# Refining a minibinder against a pyridoxamine 5'-phosphate oxidase domain protein

Target sequence: MAKMAEEVIKAIGEYKPALVATADKNGMPNVSLKGSLRLLDDERVVFVNLRSPRTVKNLQENPFISATAFDPATRKGWRVWGKAEIVTSGALFEKFKKEYAERGTINHVIIINVDEALAF

Starting binder sequence: SKEVLIRMIKRAIVLLKVLIRHPEVPEKDKRRARKLLKKLQKKLKKVKKQEEVGEKEEKEIEKIIDKAYKLVDDDNPRLIQEFLYEMIKAAYQ

Modelled complex:
Amino acid sequence: MAKMAEEVIKAIGEYKPALVATADKNGMPNVSLKGSLRLLDDERVVFVNLRSPRTVKNLQENPFISATAFDPATRKGWRVWGKAEIVTSGALFEKFKKEYAERGTINHVIIINVDEALAF
Amino acid sequence: SKEVLIRMIKRAIVLLKVLIRHPEVPEKDKRRARKLLKKLQKKLKKVKKQEEVGEKEEKEIEKIIDKAYKLVDDDNPRLIQEFLYEMIKAAYQ
């Protein structure tokens, strides 16, 4: 894991929603749109998975993940690459379950342990 | 900064309009999106008239924006396409 630079941390807070890329064990890619993606700390990013079943299926067999968001008006944004950790219990999971209770029952919280990040 | 906040508000407004118009978005989510859209449109008008935005008001607006983004978790390629198209279109106006 790598510490994200301050400019990346600021960009993640500013640019949403994120596009999240995953792949199955054979490399077949998937892209989903995630409004929940946010900073967890200076080495990790987190999102919930509510209605993107391929995202979870892929991450169960291939932990590699990438995410990005940007504003086409300024052409500024961020990218992260890392490895996913699927969280289904514990304090972090219960916090998101409560936060998203009105949207539905979440079954998975995804932590991206960041290997590389940049702001552009 | 005020300009960063304005851009964040405008981006959330684009998202909400896409959600409201998309036929596969549940009506419950569309009703929530319409309520949030009205709030953000009022906030945008107010912020544009102000010289500066206080920390309390900025955090209030950010909470509304966060609620808007909670409505999005989707693999649907047509919804993703419409969002990206509308973001690009708004950038050239």

The target is a pyridoxamine 5'-phosphate oxidase N-terminal domain-containing protein from the Terrabacteria group, and the binder has 93 residues and four helices. Every structure and binding effect described here is computed rather than measured.

The binder's loop between helices 3 and 4 lies against target Leu33–Gly35 and Asn49–Ser52. Helices 2 and 3 meet charged target residues, including Arg51, Glu99 and Arg103. Helix 4 covers the target's nonpolar Pro17, Leu33 and Pro72, and helix 1 lies by target Glu14 and Asp71.

Each design is made from and compared with the best so far, called the working design. Initially this is the starting binder.

## 1. Arg32→Lys/Ala91→Leu/Tyr92→Leu

Under these replacements, the interface is predicted to become weaker. In helix 2, Lys32 keeps arginine's hydrogen bond to the backbone of target Glu102 but no longer rests against that residue. In helix 4, Leu91 reaches nothing that alanine does not, and Leu92 loses a faint touch on target Arg75. Reduced packing, also seen along helix 1, may explain the decline.

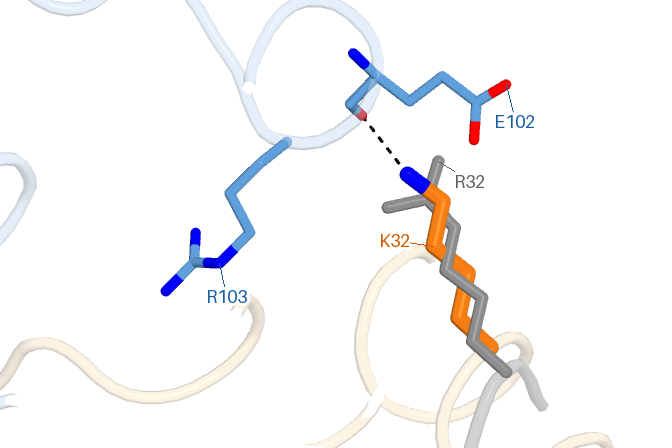
Arg32→Lys beside target Glu102 and Arg103, with the old side chain gray, the new one orange and target residues blue. Here and below, any dashes link polar atoms that lie close in one sampled model; the text follows the consensus of the predictions, so the two can differ.

## 2. Lys28→Gln/Leu71→Phe/Asp75→Ala

In the model, this variant looks like a worse binder than the working design. In the loop, Ala75 cannot make aspartate's hydrogen bond to target Ser52. Phe71 leans on target Arg103 but loses the backbone hydrogen bond to it, while Gln28 gives up only a marginal contact. The lost polar bonds are a plausible cause.

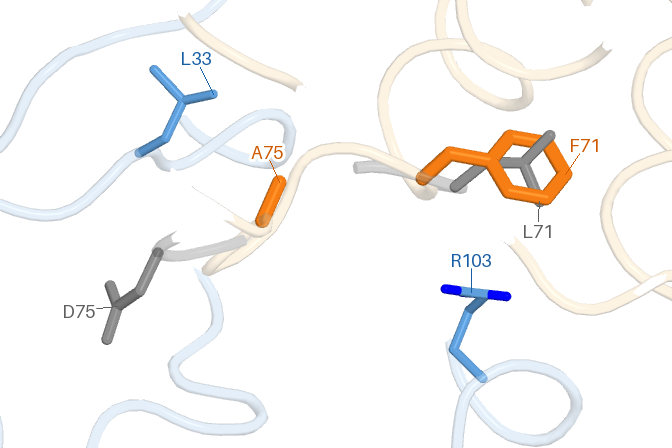
Asp75→Ala and Leu71→Phe near target Leu33 and Arg103, with the old binder laid onto the new pose.

## 3. Asp29→Ser/Lys70→Arg/Met87→Leu

Think of this set as a predicted downgrade to binding. Asp29 in helix 2 forms salt bridges with target Arg51 and Arg103, which neutral serine cannot replace. Arg70 keeps lysine's contacts but brings positive charge near target Arg38, and Leu87 covers target Pro72 as methionine does. Poorer charge matching seems the likeliest cost.

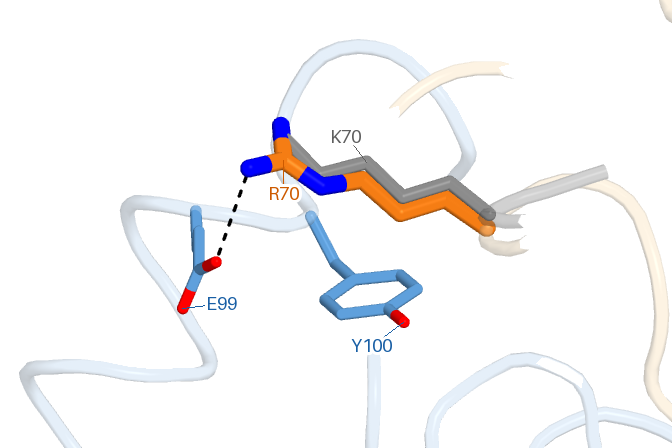
Lys70→Arg beside target Glu99 and Tyr100.

## 4. Arg11→Lys/Asp73→Glu/Ala91→Ile

All told, this variant is predicted to bind far more weakly. The loop's Asp73 pairs with target Lys34 and hydrogen-bonds to target Ser52 and the backbone of Leu50 and Arg51. Glu73 keeps the salt bridge but turns toward target Gly35 and Ser36, suggesting that it is too long for the original fit. Lys11 also loses arginine's salt bridge to target Asp71, and Ile91 finds no new partner.

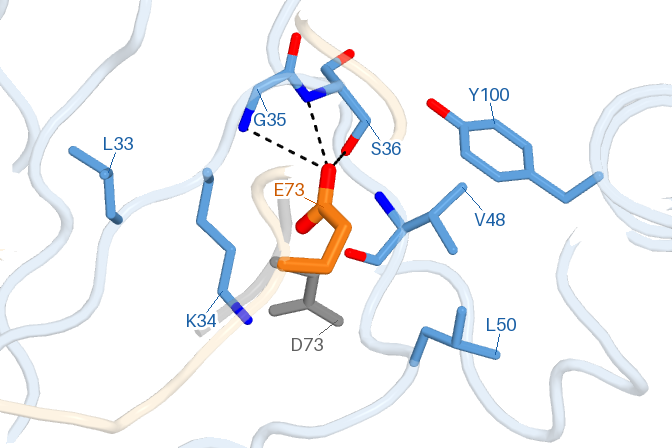
Asp73→Glu among target Lys34, Gly35, Ser36 and Leu50.

## 5. Asp73→Val/Ile80→Thr

This pair greatly weakens predicted binding. The variant cannot be placed reliably on the target, so its contacts are unknown. Valine lacks the carboxylate behind Asp73's polar network, and threonine offers less nonpolar surface where Ile80 meets target Ser32 and Leu33. Either change could contribute.

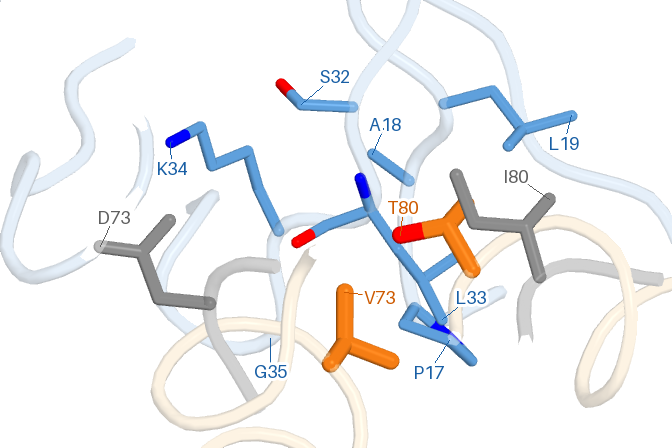
Asp73→Val and Ile80→Thr laid onto the working design's pose, near target Ser32, Leu33 and Lys34.

## 6. Asp66→Lys/Val72→Ala/Ala91→Leu

With these replacements installed, the binder is expected to prove inferior. In helix 3, Asp66 only grazes target Lys16. Lys66 pairs with target Glu99, but binder Lys70 loses that same salt bridge, and the new charge sits near target Arg38. Ala72 and Leu91 keep their predecessors' partners. The cost may be electrostatic, especially as binder Asp29 also loses its bridge to target Arg51.

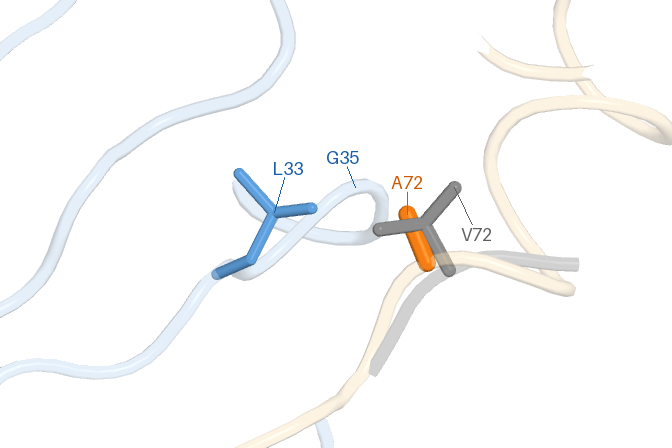
Val72→Ala beside target Leu33 and Gly35.

## 7. Arg11→Ala/Tyr69→Thr/Lys70→Glu

Under these replacements, the modelled interface becomes neither stronger nor weaker. Ala11 loses arginine's contacts, including the bridge to target Asp71. Thr69 leaves target Pro17 and moves its hydrogen bond from the target's Lys16 backbone to that of Gly35. Glu70 pairs with target Arg38 instead of Glu99. New salt bridges from binder Arg7 and Arg32 may offset the losses. The working design stays as it is.

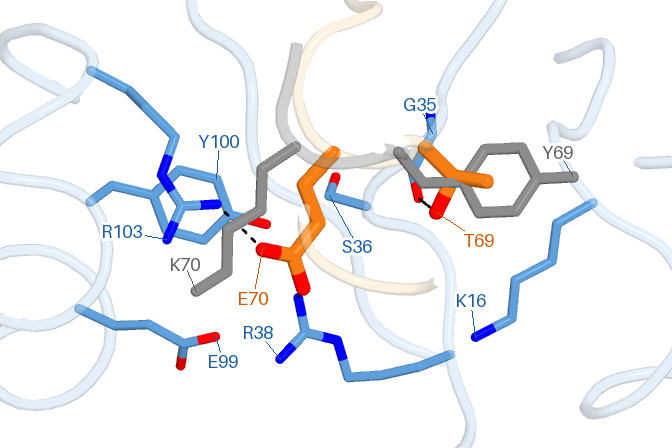
Lys70→Glu and Tyr69→Thr with target Lys16, Gly35, Arg38 and Glu99.

## 8. Val72→Ile/Asp75→Val

This variant looks, in prediction, like a far worse binder than the working design. Val72 touches target Leu33 and bonds backbone to backbone with target Gly35, whereas Ile72 meets only target Pro17. Val75 loses the hydrogen bond to target Ser52. Binder Asp73 also loses its bridge to target Lys34, which suggests that the whole loop sits less well.

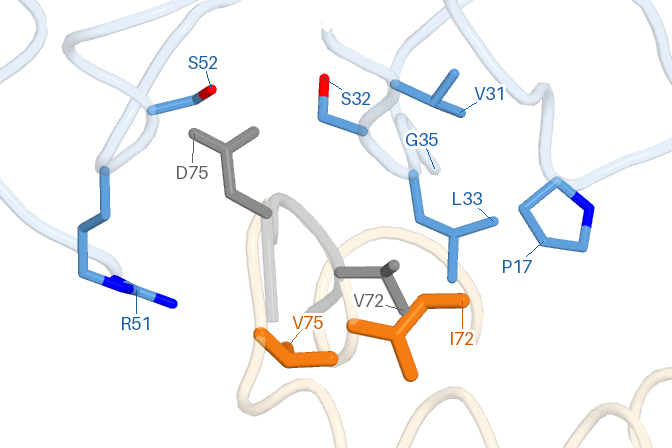
Val72→Ile and Asp75→Val near target Pro17, Leu33, Gly35 and Ser52.

## 9. Val72→Leu/Asp75→Glu

Think of this pair as neutral for predicted binding. Leu72 preserves the backbone bond to target Gly35 and adds contact with target Pro17. Glu75 reaches past aspartate's partner, target Ser52, to hydrogen-bond with target Asn30, Thr55 and the backbone of Arg54 and Thr55. The contacts do not explain why this richer network brings no gain, and the pair is not kept.

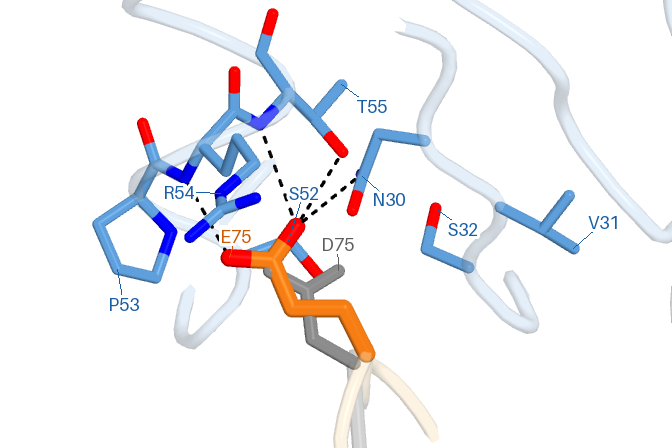
Asp75→Glu with target Asn30, Ser52, Arg54 and Thr55.

## 10. Val4→Thr/Lys67→Glu/Asp75→Glu

All told, this variant is computed to bind more strongly. Glu75 again reaches target Asn30, Arg54 and Thr55, near the start of a helix, where backbone amides suit a carboxylate. Thr4 touches target Glu14 as valine does, and position 67 has no lasting contact before or after. Glu75 is the likeliest contributor, though design 9 shows that it does not guarantee a gain. All three replacements enter the working design.

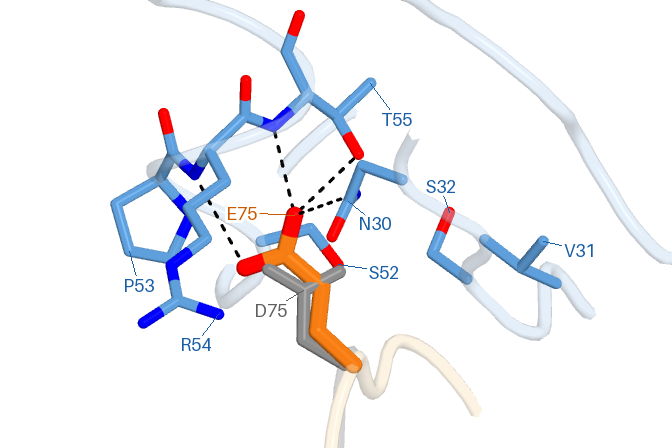
Asp75→Glu among target Asn30, Ser32 and Ser52–Thr55.

## 11. Arg11→Leu/Phe83→Leu

This pair weakens predicted binding. Leu11 gives up arginine's salt bridge to target Asp71 and hydrogen bond to the target's Glu14 backbone. In helix 4, Phe83 spans target Pro17 and Leu33, but the smaller leucine reaches only Leu33. Since design 7 tolerates losing Arg11, the missing ring may matter more, although neither change is tested alone.

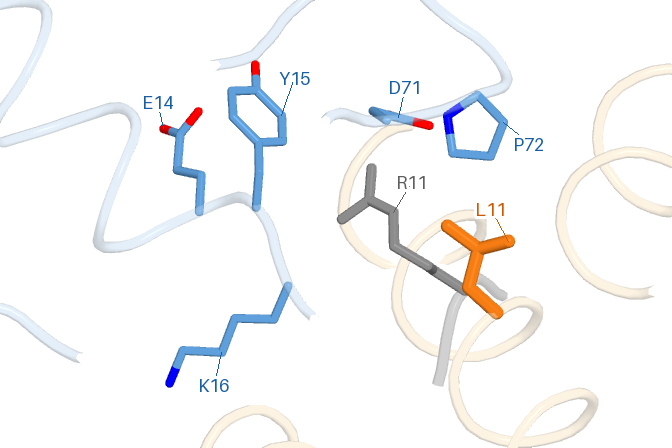
Arg11→Leu near target Glu14, Tyr15 and Asp71.

## 12. Lys70→Arg/Ile80→Met/Tyr92→Ile

With this set installed, the binder is predicted to be inferior. Arg70 reproduces lysine's contacts, and Ile92 loses only glancing ones. Met80 extends to target Leu19 and Val31, while binder Phe83 loses contact with target Leu33. The longer methionine may disturb its neighbour's packing, but the contacts offer no firm explanation.

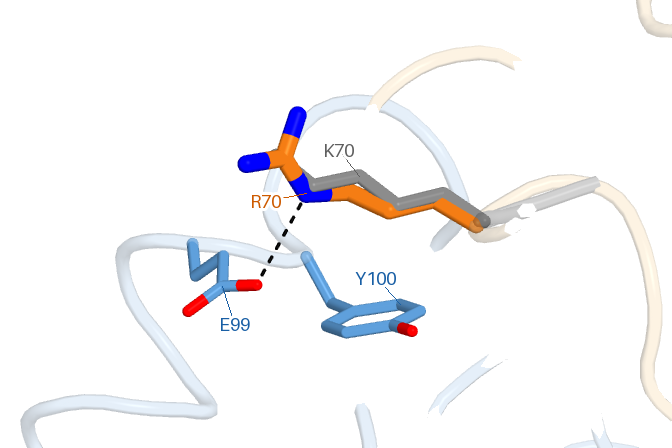
Lys70→Arg with target Glu99 and Tyr100.

## 13. Arg32→Tyr/Asp74→Thr

Under this pair, the interface is expected to become stronger. Arg32 has no stable partner in the working design, whereas Tyr32 lies against target Arg103, plausibly because an aromatic ring suits arginine's flat, positive end. Thr74 retains the backbone bond to target Leu33, and binder Lys70 gains contacts with target Glu99 and Arg103. The credit cannot be divided, and both replacements are carried forward.

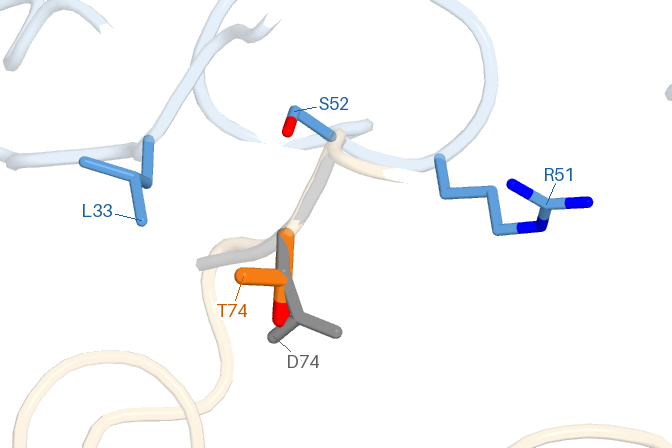
Asp74→Thr beside target Leu33, Arg51 and Ser52.

## 14. Arg7→Met/Leu15→Phe/Glu75→Gln

As modelled, this variant looks like a worse binder than the working design. Met7 touches target Tyr15 but cannot keep arginine's salt bridge to target Asp71. Gln75 holds the target's Arg54 backbone yet loses the bonds to target Asn30 and Thr55. Phe15 meets target Pro17 just as leucine does, so the removed charges are the likelier cause.

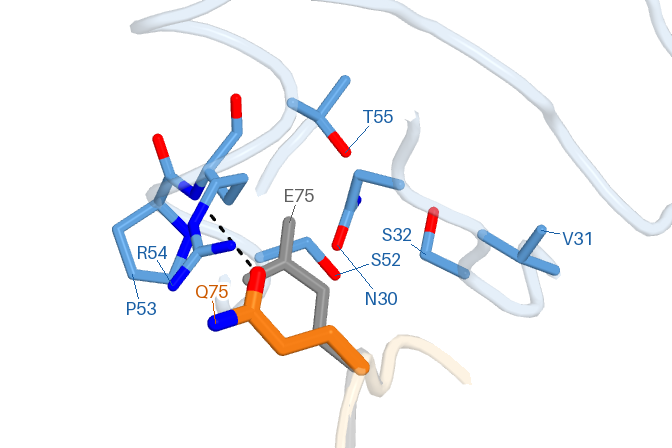
Glu75→Gln with target Asn30, Ser52, Arg54 and Thr55.

## 15. Asp73→Phe/Glu75→Asp/Met87→Gln

Think of this set as a large downgrade to computed binding. Phe73 rests on target Leu50, Arg51 and Arg103 without aspartate's salt bridge or hydrogen bonds. Asp75 falls short of target Asn30 and Thr55, and polar Gln87 only brushes target Pro72, which methionine covers. Stripping the loop of its polar anchors probably accounts for much of the drop.

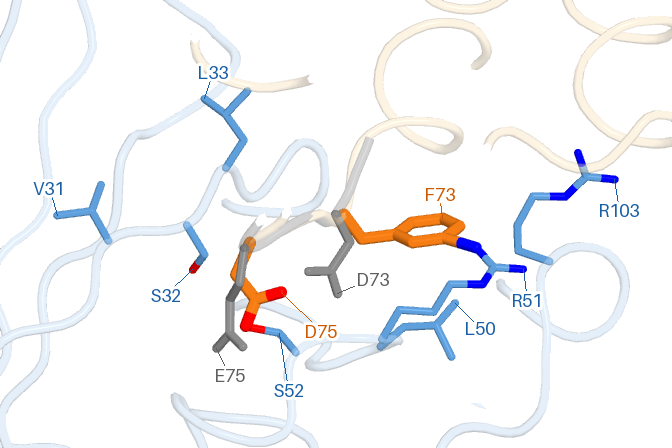
Glu75→Asp and Asp73→Phe near target Ser32, Leu50, Arg51, Ser52 and Arg103.

## 16. Lys70→Val/Thr74→Tyr/Glu75→Asn

All told, this variant is expected to bind much more weakly. Val70 loses the salt bridge to target Glu99, and Asn75 keeps none of glutamate's network. Tyr74 abandons the backbone bond to target Leu33 and meets target Leu50, Arg103 and Gly104 instead. The binder shifts, breaking the bonds from its Val72 and Asp73 to target Gly35 and Lys34. Tyrosine may be too bulky for the original seating.

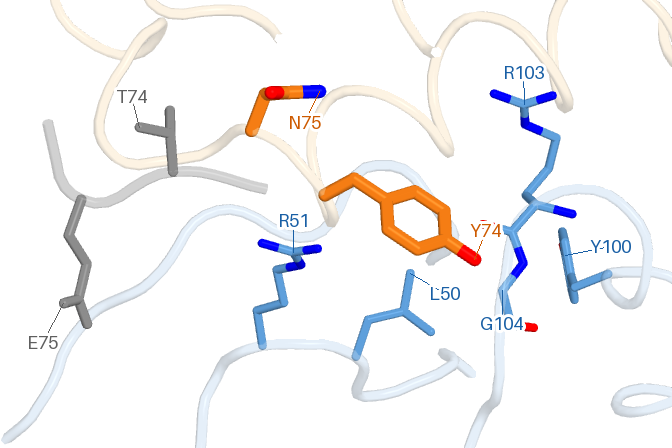
Thr74→Tyr and Glu75→Asn near target Leu50, Arg103 and Gly104, with the old binder laid onto the new pose.

## 17. Arg11→Thr/Lys17→Arg/Thr74→Ser

This set strengthens predicted binding. Thr11 gives up the salt bridge to target Asp71, but binder Arg7 now settles against target Tyr15 and Asp71, perhaps using the vacated room. Ser74 keeps the backbone bond to target Leu33, and binder Leu71 regains a backbone hydrogen bond to target Arg51. Binder position 17 stays off the interface. No replacement is isolated, and all three join the working design.

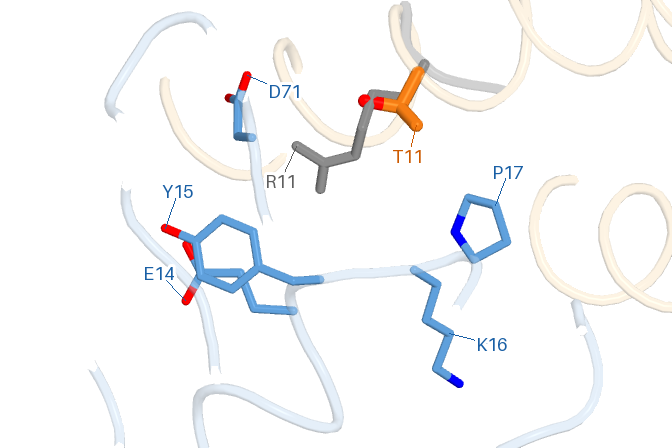
Arg11→Thr near target Tyr15, Lys16, Pro17 and Asp71.

## 18. His22→Phe/Ile88→Val

With this pair installed, the binder is predicted to prove about equivalent. Loop position 22 makes no lasting target contact with either side chain. In helix 4, Val88 still touches target Pro72, so isoleucine's extra carbon appears dispensable. The working design is unchanged.

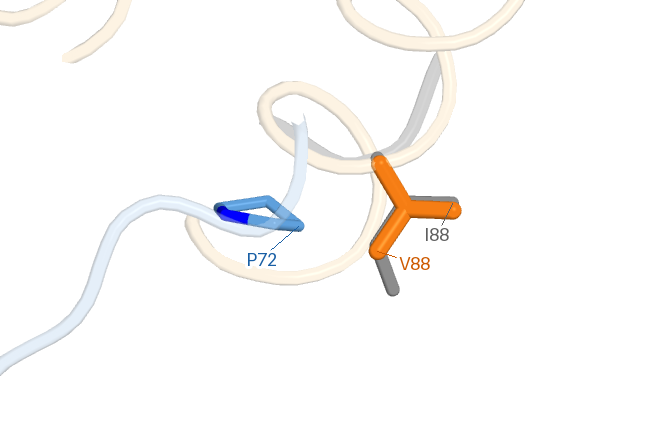
Ile88→Val beside target Pro72.

## 19. Met8→Arg/Lys63→Glu/Ser74→Thr

Under these replacements, the computed interface becomes weaker. Arg8 loses methionine's faint contact with target Gly13 and Glu14, and position 63 remains without a partner. Thr74 keeps the backbone bond to target Leu33, but binder Leu71 loses its bond to target Arg51. That bond also vanishes in design 13, hinting that serine suits the loop better, though that design's gain shows threonine is tolerated.

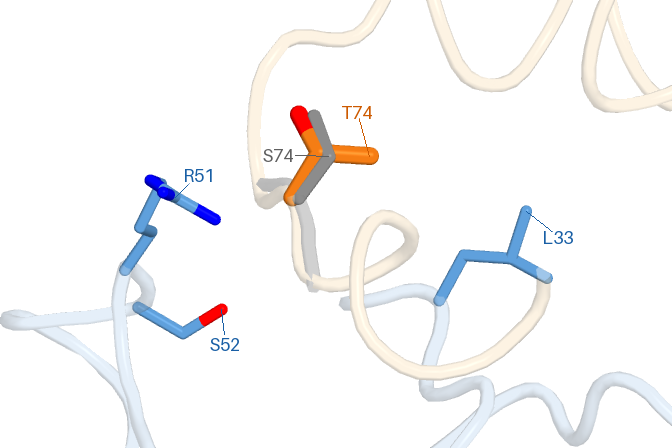
Ser74→Thr beside target Leu33, Arg51 and Ser52.

## The final design

Design 17 is the best overall, with far better predicted binding than the start. It carries Val4→Thr/Arg11→Thr/Lys17→Arg/Arg32→Tyr/Lys67→Glu/Asp74→Ser/Asp75→Glu.

Final sequence: SKETLIRMIKTAIVLLRVLIRHPEVPEKDKRYARKLLKKLQKKLKKVKKQEEVGEKEEKEIEKIIDEAYKLVDSENPRLIQEFLYEMIKAAYQ

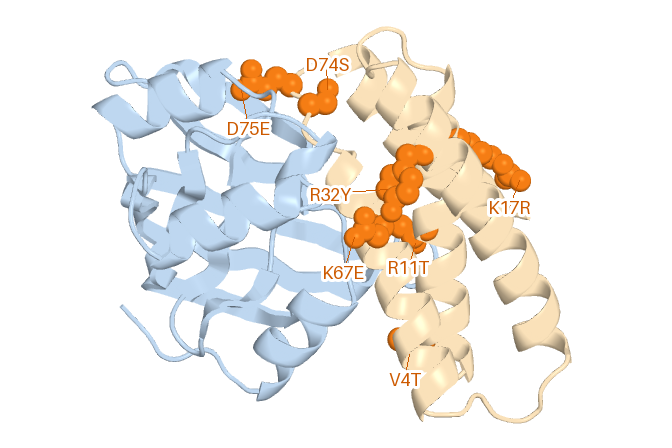
The final complex, with the target pale blue, the binder pale orange and side chains that differ from the start as orange spheres.

## What this target wants from a binder

Because replacements come in groups, preferences at single positions are inferences. Above all, the predictions favor a closely fitted loop at binder positions 72–75. Val72 and a small residue at 74, serine in the best design, bond to the backbone of target Gly35 and Leu33. Asp73 links target Lys34 with Leu50–Ser52, and every design replacing it fares far worse. Glutamate at 75 has the reach and charge for target Asn30, Arg54 and Thr55.

Around the loop, the predictions favor complementary charges: Asp29 for target Arg51 and Arg103, Lys70 for target Glu99, and Arg7 for target Glu14 and Asp71. Position 11 need not be charged. Tyr32 adds a ring against target Arg103, Ile80 and Phe83 cover the target's Leu33 and Pro17 patch, and nonpolar residues at 87, 88 and 91 cover target Pro72.

The predictions disfavor short or uncharged side chains at binder position 75, a bulky ring at 74, isoleucine at 72 and added positive charge near target Arg38. Enlarging Ala91 shows no benefit.